The target is a phosphate ABC transporter substrate-binding protein from Glaciecola sp., and the sequence used may cover only one domain of it. The site is formed mainly by helices and nearby loops, where nonpolar side chains are mixed with polar and charged ones. The binder is a 68-residue minibinder with two helices. All structures here are computed models, and the outcomes are predictions drawn from them, not measurements.

Target sequence: MGVLMHTRQNVLPKLTTAFALFVMFTGQLLLSSSVSAQNQLFIVVNSQSQLDLNKQQIRNVFMGSANNLGLEPVNLSTGDLCRTLFNLKVVGLTESRIQSYWAQMRFSGRMKPPKEVDTELEAIAFVSQNRNAIAYVSSVEALPETVKILFVVD

Starting design: DDEEERLIRVLMRVVTALARLIRQLEAAVKGSGDRKAKRAVNMLKRFVRFIIELYMEYRDEEREREEQ

At the start, the binder's first helix meets target Leu30, Gln38, Leu81, Leu85, Glu120 and Ser138, while its second runs along the stretch from target Gly79 to Arg97. Each round edits the running best, initially the starting design, and is judged against it.

Round 1 puts tryptophan in place of Met12 and glycine in place of Ile22, and the pair is predicted to be deleterious. Beforehand, binder Met12 grazes target Leu88 and Ile22 rests against target Leu81. Afterwards the model cannot place the binder with confidence, so no new contacts can be read. Tryptophan adds bulk, while glycine removes a nonpolar side chain and tends to weaken a helix. Either could be responsible, and neither is kept.

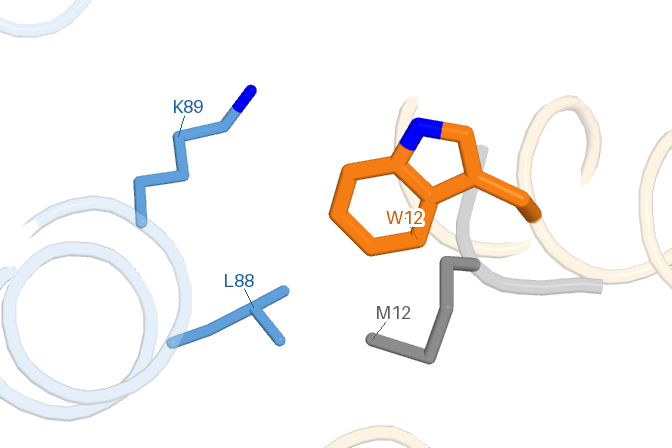
Tryptophan in place of Met12 near target Leu88 and Lys89, with the old side chain gray, the new one orange and the target's residues blue. Here and below, any dashes link polar atoms that lie close in one sampled model; the text counts only contacts that most of the models share.

In round 2, asparagine in place of Glu57 is predicted to be neutral. The glutamate, on the second helix, lies against target Thr94, which the shorter asparagine only brushes. Binder Arg20 also loses its packing against target Gln38. Neither contact seems to matter much here, and Glu57 stays.

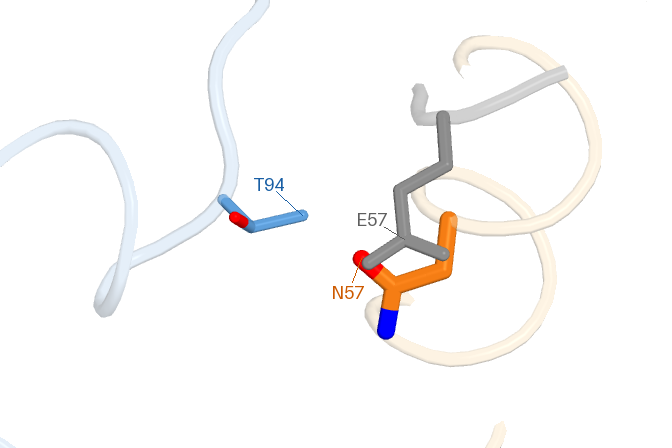
Asparagine in place of Glu57, beside target Thr94.

Round 3 tries glutamate in place of Leu21, with no computed gain or loss. The first-helix leucine makes only slight contact with target Leu30. The glutamate finds no lasting partner, and the binder shifts its position. A charge is a poor match for leucine, but there is probably little contact to lose. The edit is dropped.

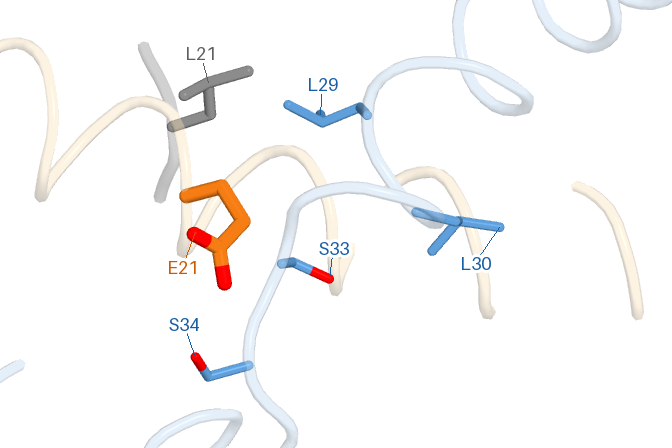
Glutamate in place of Leu21, near target Leu29, Leu30, Ser33 and Ser34.

Round 4 brings glutamate in place of Thr16 and phenylalanine in place of Arg20, a combination computed to be favorable. Both sit on the first helix. Thr16 lies against target Leu85, whereas Glu16 reaches target Leu88 and forms a salt bridge with target Lys89. Arg20 touches target Gln38 and hydrogen-bonds to its backbone, whereas Phe20 settles among target Asn39, Gln40, Leu41, Leu85 and Ser138. Binder Ala19 also gains contact with Leu85.

The ring plausibly covers the leucines better than a charged side chain can, and the glutamate gives the lysine a complementary charge. Their separate contributions are unknown. Both edits enter the running best.

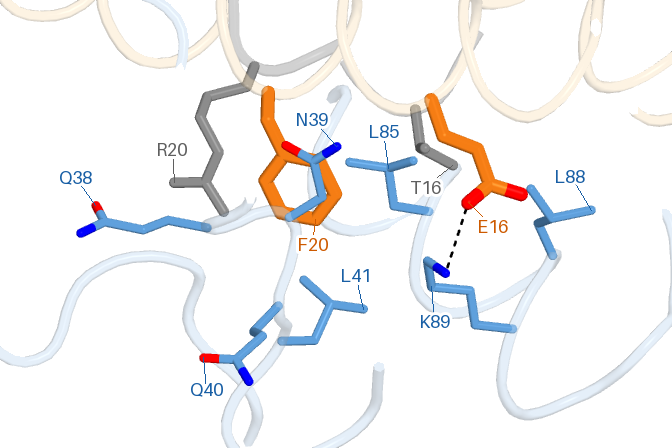
Phenylalanine in place of Arg20 and glutamate in place of Thr16, with target Gln38, Asn39, Gln40, Leu41, Leu85, Leu88 and Lys89.

For round 5, lysine in place of Arg13 is predicted to be neutral. Neither side chain holds a contact with the target from this first-helix position, and the positive charge is preserved, which probably explains the indifference. Arg13 remains.

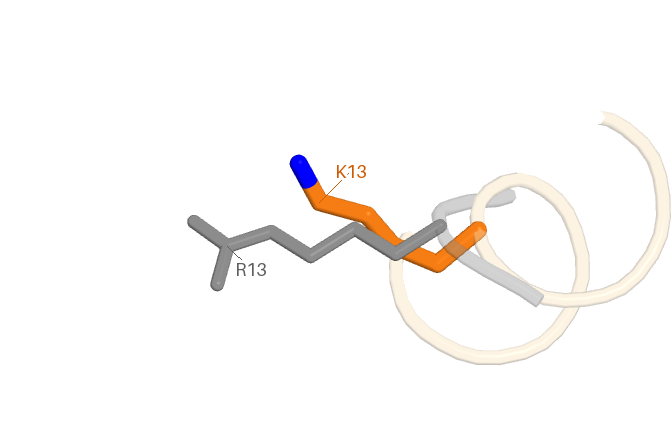
Lysine in place of Arg13, with no target residue near enough to draw.

Round 6 combines isoleucine in place of Val15 with glutamine in place of Glu16, and the result is computed to be unfavorable. Binder Val15 contacts target Phe22, while Ile15 only skims target Asn39, Leu85 and Leu88. Gln16 still touches target Lys89 and gains hydrogen bonds involving target Asn39 and the backbone of target Asp154, but being uncharged it cannot keep the salt bridge.

The binder moves, and although its Met12 gains target Leu88, Ala19 leaves Leu85 and Phe20 leaves both Leu41 and Leu85. The new hydrogen bonds seem not to repay the lost charge pairing and nonpolar contact. The blame cannot be assigned to one edit, and both are discarded.

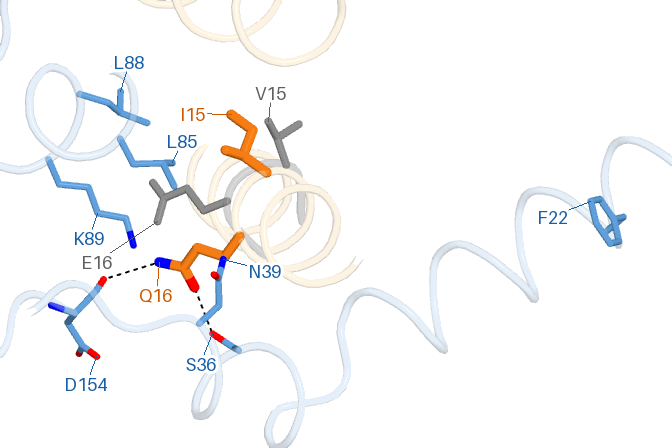
Glutamine in place of Glu16 and isoleucine in place of Val15, with target Phe22, Asn39, Leu85, Leu88, Lys89 and Asp154.

In round 7, serine in place of Ile51 together with serine in place of Asp60 is predicted to be deleterious. Both are on the second helix, and position 51 has no stable target contact before or after. Asp60 lies against target Arg97 in a salt bridge, which Ser60 reduces to a hydrogen bond. The binder again shifts, with its first helix gaining contacts at target Gln38 and Asn39, while Glu16 loses target Leu88 and Phe20 loses target Gln40 and Leu41. The cause could be the lost charge pair, or poorer support between the binder's helices without the isoleucine. Neither serine is kept.

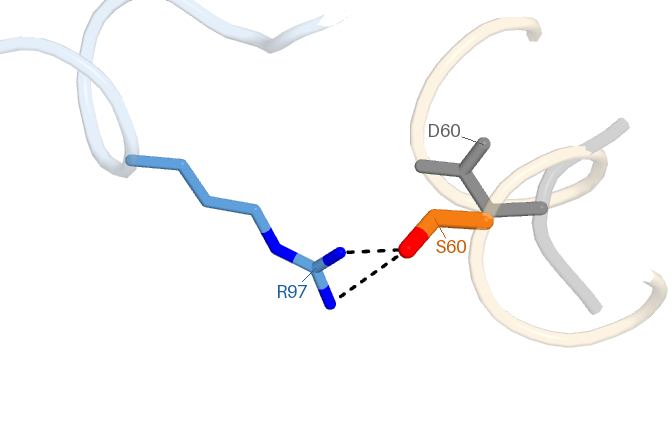
Serine in place of Asp60, beside target Arg97.

Round 8 sets methionine in place of Arg23 and is computed to be strongly favorable. The arginine, on the first helix, touches target Leu81 and forms a salt bridge with target Glu120. Methionine gives up that bridge, keeps Leu81, and adds target Cys82 and Ser138. Binder Arg49 also gains a hydrogen bond to target Thr84. This single edit suggests that the spot suits a flexible nonpolar side chain, which can fit against leucine and cysteine without the cost of stripping water from a charge. Met23 joins the running best.

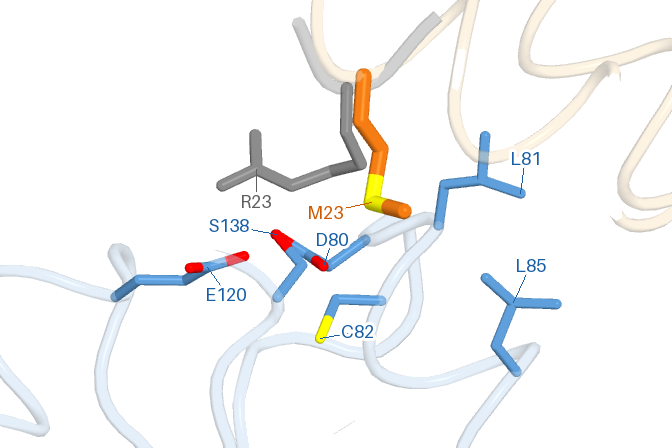
Methionine in place of Arg23, with target Leu81, Cys82, Leu85, Glu120 and Ser138.

Round 9 pairs isoleucine in place of Ala19 with phenylalanine in place of Tyr55, and the prediction is strongly deleterious. Binder Ala19 nestles against target Leu81 and Leu85, but Ile19 retains only Leu85. On the second helix, Tyr55 contacts target Leu88, while Phe55 has no firm partner. The binder is displaced, picking up contacts with target Leu88, Lys89 and Gly92 elsewhere but losing those of Leu11 with target Phe19 and Phe20 with target Leu41, along with the hydrogen bond from Arg49 to target Thr84. A branched side chain may be too large for the space alanine occupies, though this round alone cannot separate the edits. Both are dropped.

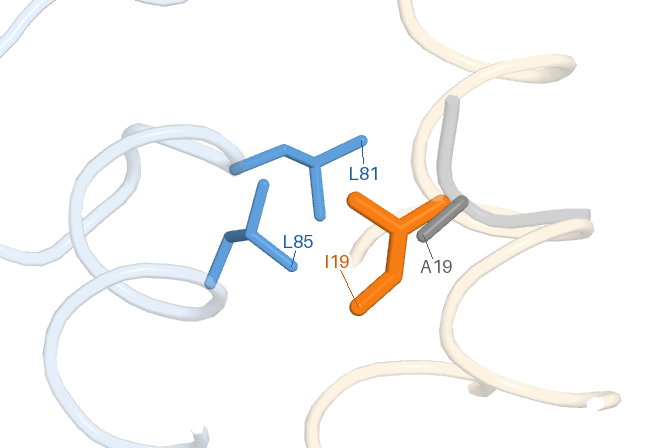
Isoleucine in place of Ala19, with target Leu81 and Leu85.

With tyrosine in place of Met56 and aspartate in place of Arg65, round 10 is computed to be highly unfavorable. On the second helix, Met56 spans target Leu88 and Thr94, while Tyr56 reaches only Leu88. Arg65 sits near target Arg8, a like charge, and Asp65 has no settled contact. Binder Glu16 loses target Leu88, Ala19 loses target Leu81, and Glu53 loses its hydrogen bond to the backbone of target Glu95. Since removing a repulsion would ordinarily help, the rigid tyrosine is the likelier culprit, but it is not tested alone. The running best is unchanged.

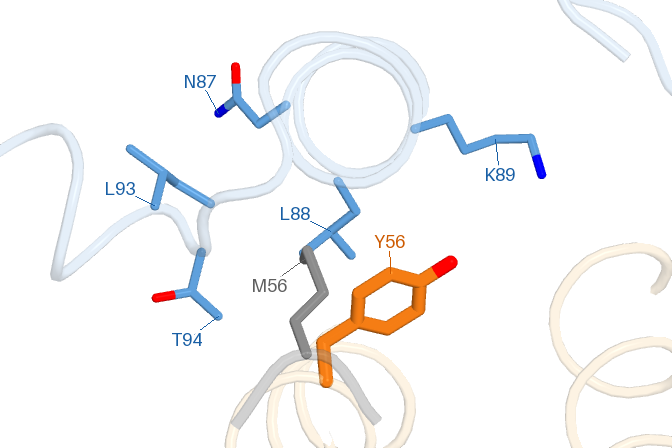
Tyrosine in place of Met56, with target Asn87, Leu88, Lys89, Leu93 and Thr94.

Round 11 uses lysine in place of Arg13 and phenylalanine in place of Tyr55, which together are predicted to be neutral. Lys13 now comes near the like charge of target Lys89, where Arg13 has no contact. Phe55 again lacks the tyrosine's contact with target Leu88, and binder Ile51 gains target Phe19. Because Phe55 is tolerated here, Ile19 becomes the more probable cause of the loss in round 9. Neither edit is adopted.

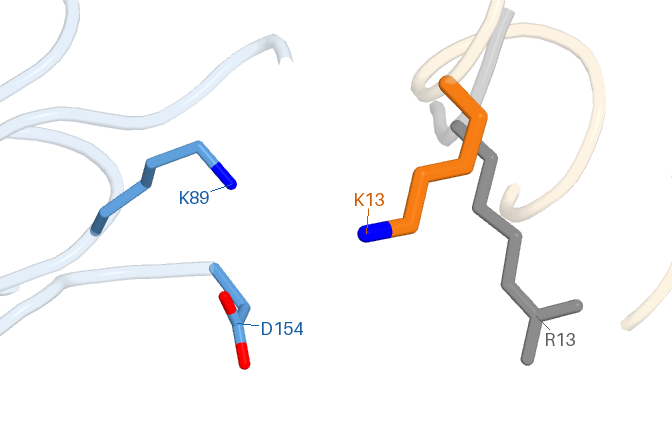
Lysine in place of Arg13, near target Lys89 and Asp154.

Glutamate in place of Ala17, in round 12, is computed to make no real difference. The first-helix alanine just reaches target Asn39, while the glutamate lies against it and forms a hydrogen bond. Binder Phe47 also gains target Phe19. The new bond may merely replace one with water, and Ala17 stays.

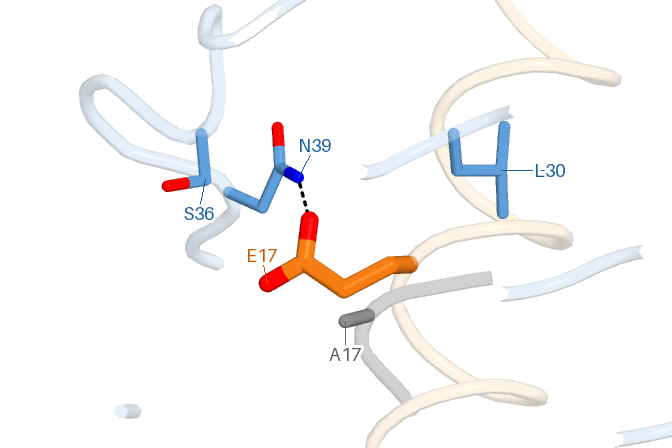
Glutamate in place of Ala17, with target Leu30, Ser36 and Asn39.

Round 13 places glycine in place of Gln24, and the predicted effect is neutral. Neither residue engages the target, and the first helix apparently tolerates a glycine at this point. The edit is not carried forward.

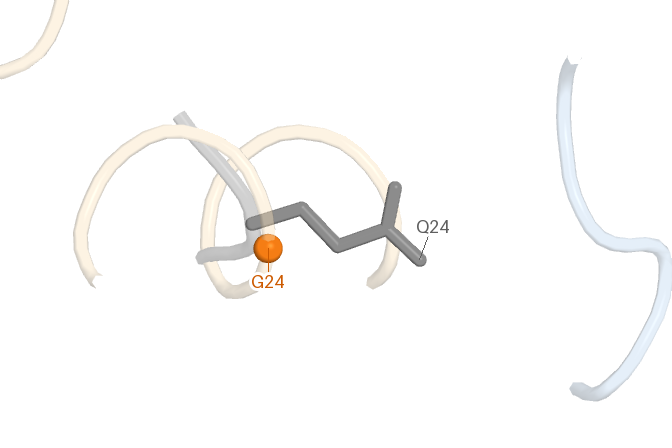
Glycine in place of Gln24, with no target residue in drawing range.

In round 14, phenylalanine in place of Val15 is computed to be neither favorable nor unfavorable. In the present running best, Val15 has no persistent target contact, and the ring makes none either. The hydrogen bond between binder Arg49 and target Thr84 disappears without evident cost. Extra nonpolar bulk seems to offer little without a partner, so Val15 stays.

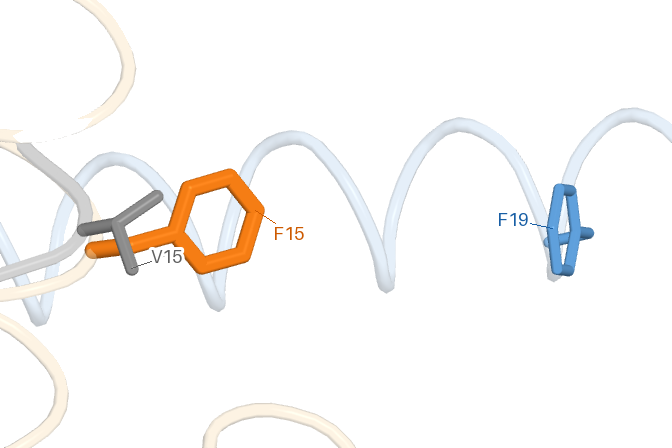
Phenylalanine in place of Val15, near target Phe19.

Round 15, serine in place of Asp34, is predicted to be neutral. The position is in the loop between the binder's helices, clear of the target with either residue. Binder Leu11 loses its contact with target Phe19, apparently harmlessly. Asp34 is retained.

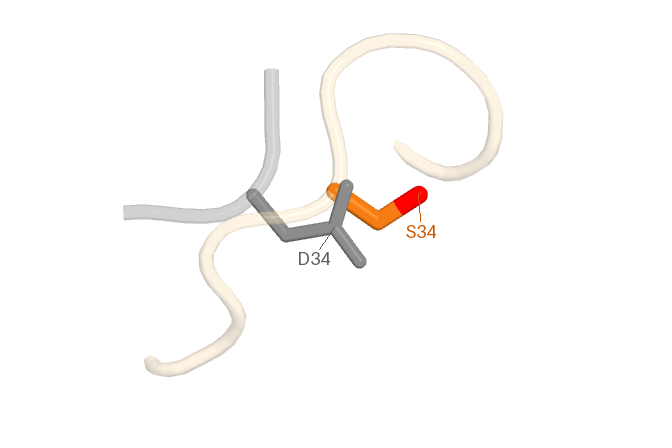
Serine in place of Asp34, with no target residue close enough to show.

Round 16 joins phenylalanine in place of Val15 with valine in place of Ile22, for no predicted change. Position 15 again stays free of the target, and Val22 meets target Leu81 just as Ile22 does. The smaller branched side chain seems sufficient for that contact, but neither edit is kept.

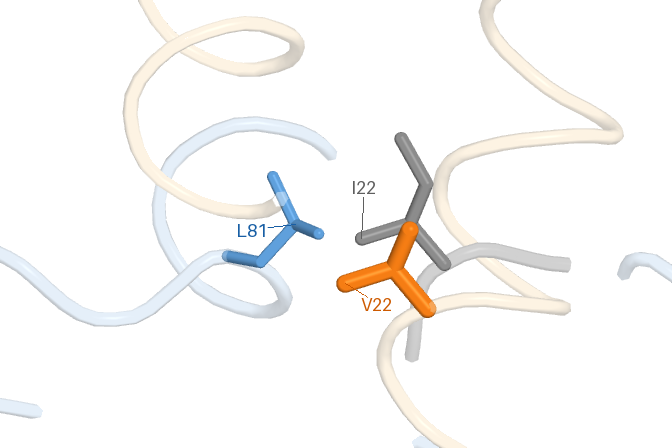
Valine in place of Ile22, against target Leu81.

Alanine in place of Glu67 is the edit in round 17, and it is predicted to be neutral. This residue is at the end of the second helix and engages the target in neither form, so its charge probably contributes little. Glu67 remains.

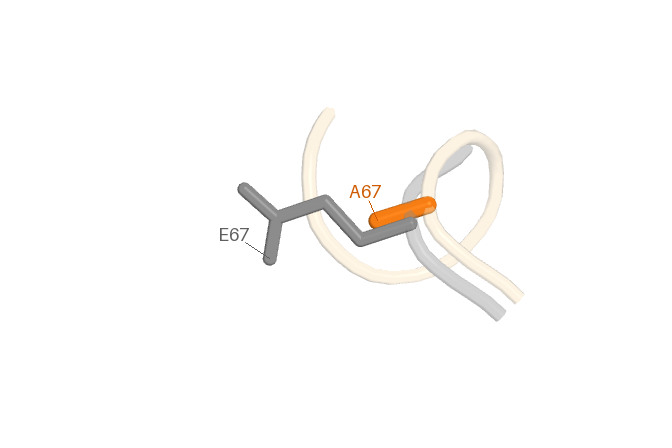
Alanine in place of Glu67, with no target residue nearby to draw.

Round 18 tests valine in place of Ile22 alone, and the computed outcome is neutral. The contact with target Leu81 survives, in agreement with round 16. Position 22 can evidently spare one carbon, though whether losing the whole side chain caused the result in round 1 stays unresolved. Ile22 is kept.

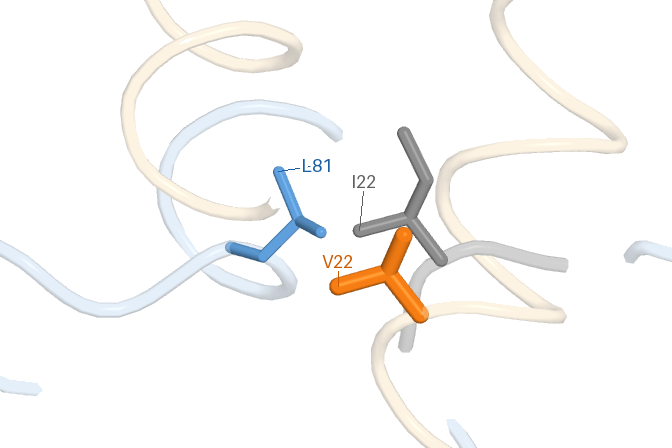
Valine in place of Ile22 as a single edit, with target Leu81.

In round 19, alanine in place of Glu4 and alanine in place of Asp60 are jointly predicted to be neutral. Ala4, early in the first helix, gives up the glutamate's contact with target Leu12. Ala60 still touches target Arg97 without a salt bridge, but binder Glu57 now forms one with that arginine, and Met56 gains target Asn87. A neighboring acid may thus stand in for Asp60. This hints that the loss in round 7 stems from Ser51, or from serine specifically at 60, more than from the missing charge. Neither edit is adopted.

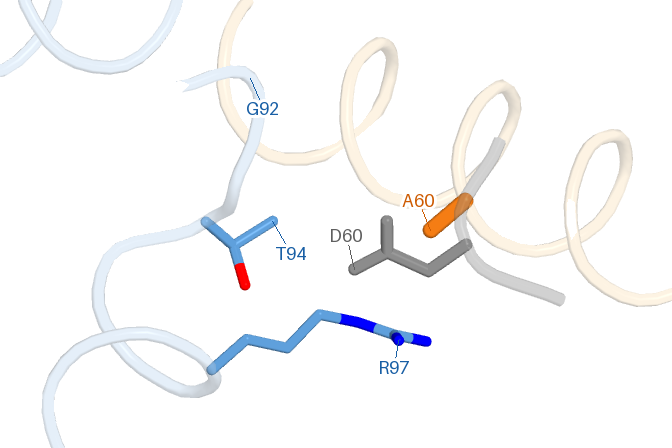
Alanine in place of Asp60, with target Gly92, Thr94 and Arg97.

The best design overall is the one from round 8, with glutamate in place of Thr16, phenylalanine in place of Arg20 and methionine in place of Arg23. Together these are computed to be strongly favorable relative to the start, and the interface is modeled with confidence.

Final design: DDEEERLIRVLMRVVEALAFLIMQLEAAVKGSGDRKAKRAVNMLKRFVRFIIELYMEYRDEEREREEQ

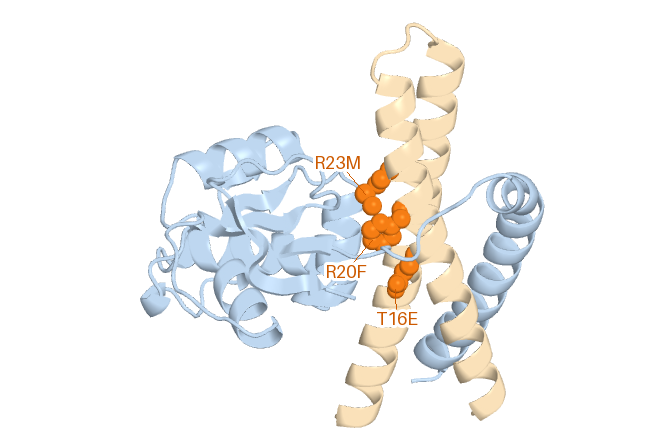
The whole final complex, with the target pale blue, the binder pale orange and the side chains that differ from the start as orange spheres.

The predictions favor a binder that covers target Leu81, Leu85 and Leu88 with well-fitted nonpolar side chains. The clearest preference is for methionine over arginine at binder position 23, against target Leu81, Cys82 and Ser138. Phenylalanine at 20, reaching target Leu41 and Leu85, and glutamate at 16, paired with target Lys89, are favored as a pair. Position 19 appears to need a small residue, and 22 accepts isoleucine or valine. On the second helix, flexible Met56 seems suited to spanning target Leu88 and Thr94, and an acid remains near target Arg97, though it need not be at 60.

The changes to avoid, each seen only within a paired edit, are isoleucine at 19 and tyrosine at 56 above all, then glycine at 22, tryptophan at 12, serine at 51 and glutamine at 16. Extra polar contacts with target Asn39 bring no predicted gain, and neither do the substitutions tried at positions 13, 24, 34 and 67, which lie at the margin of the interface or away from it.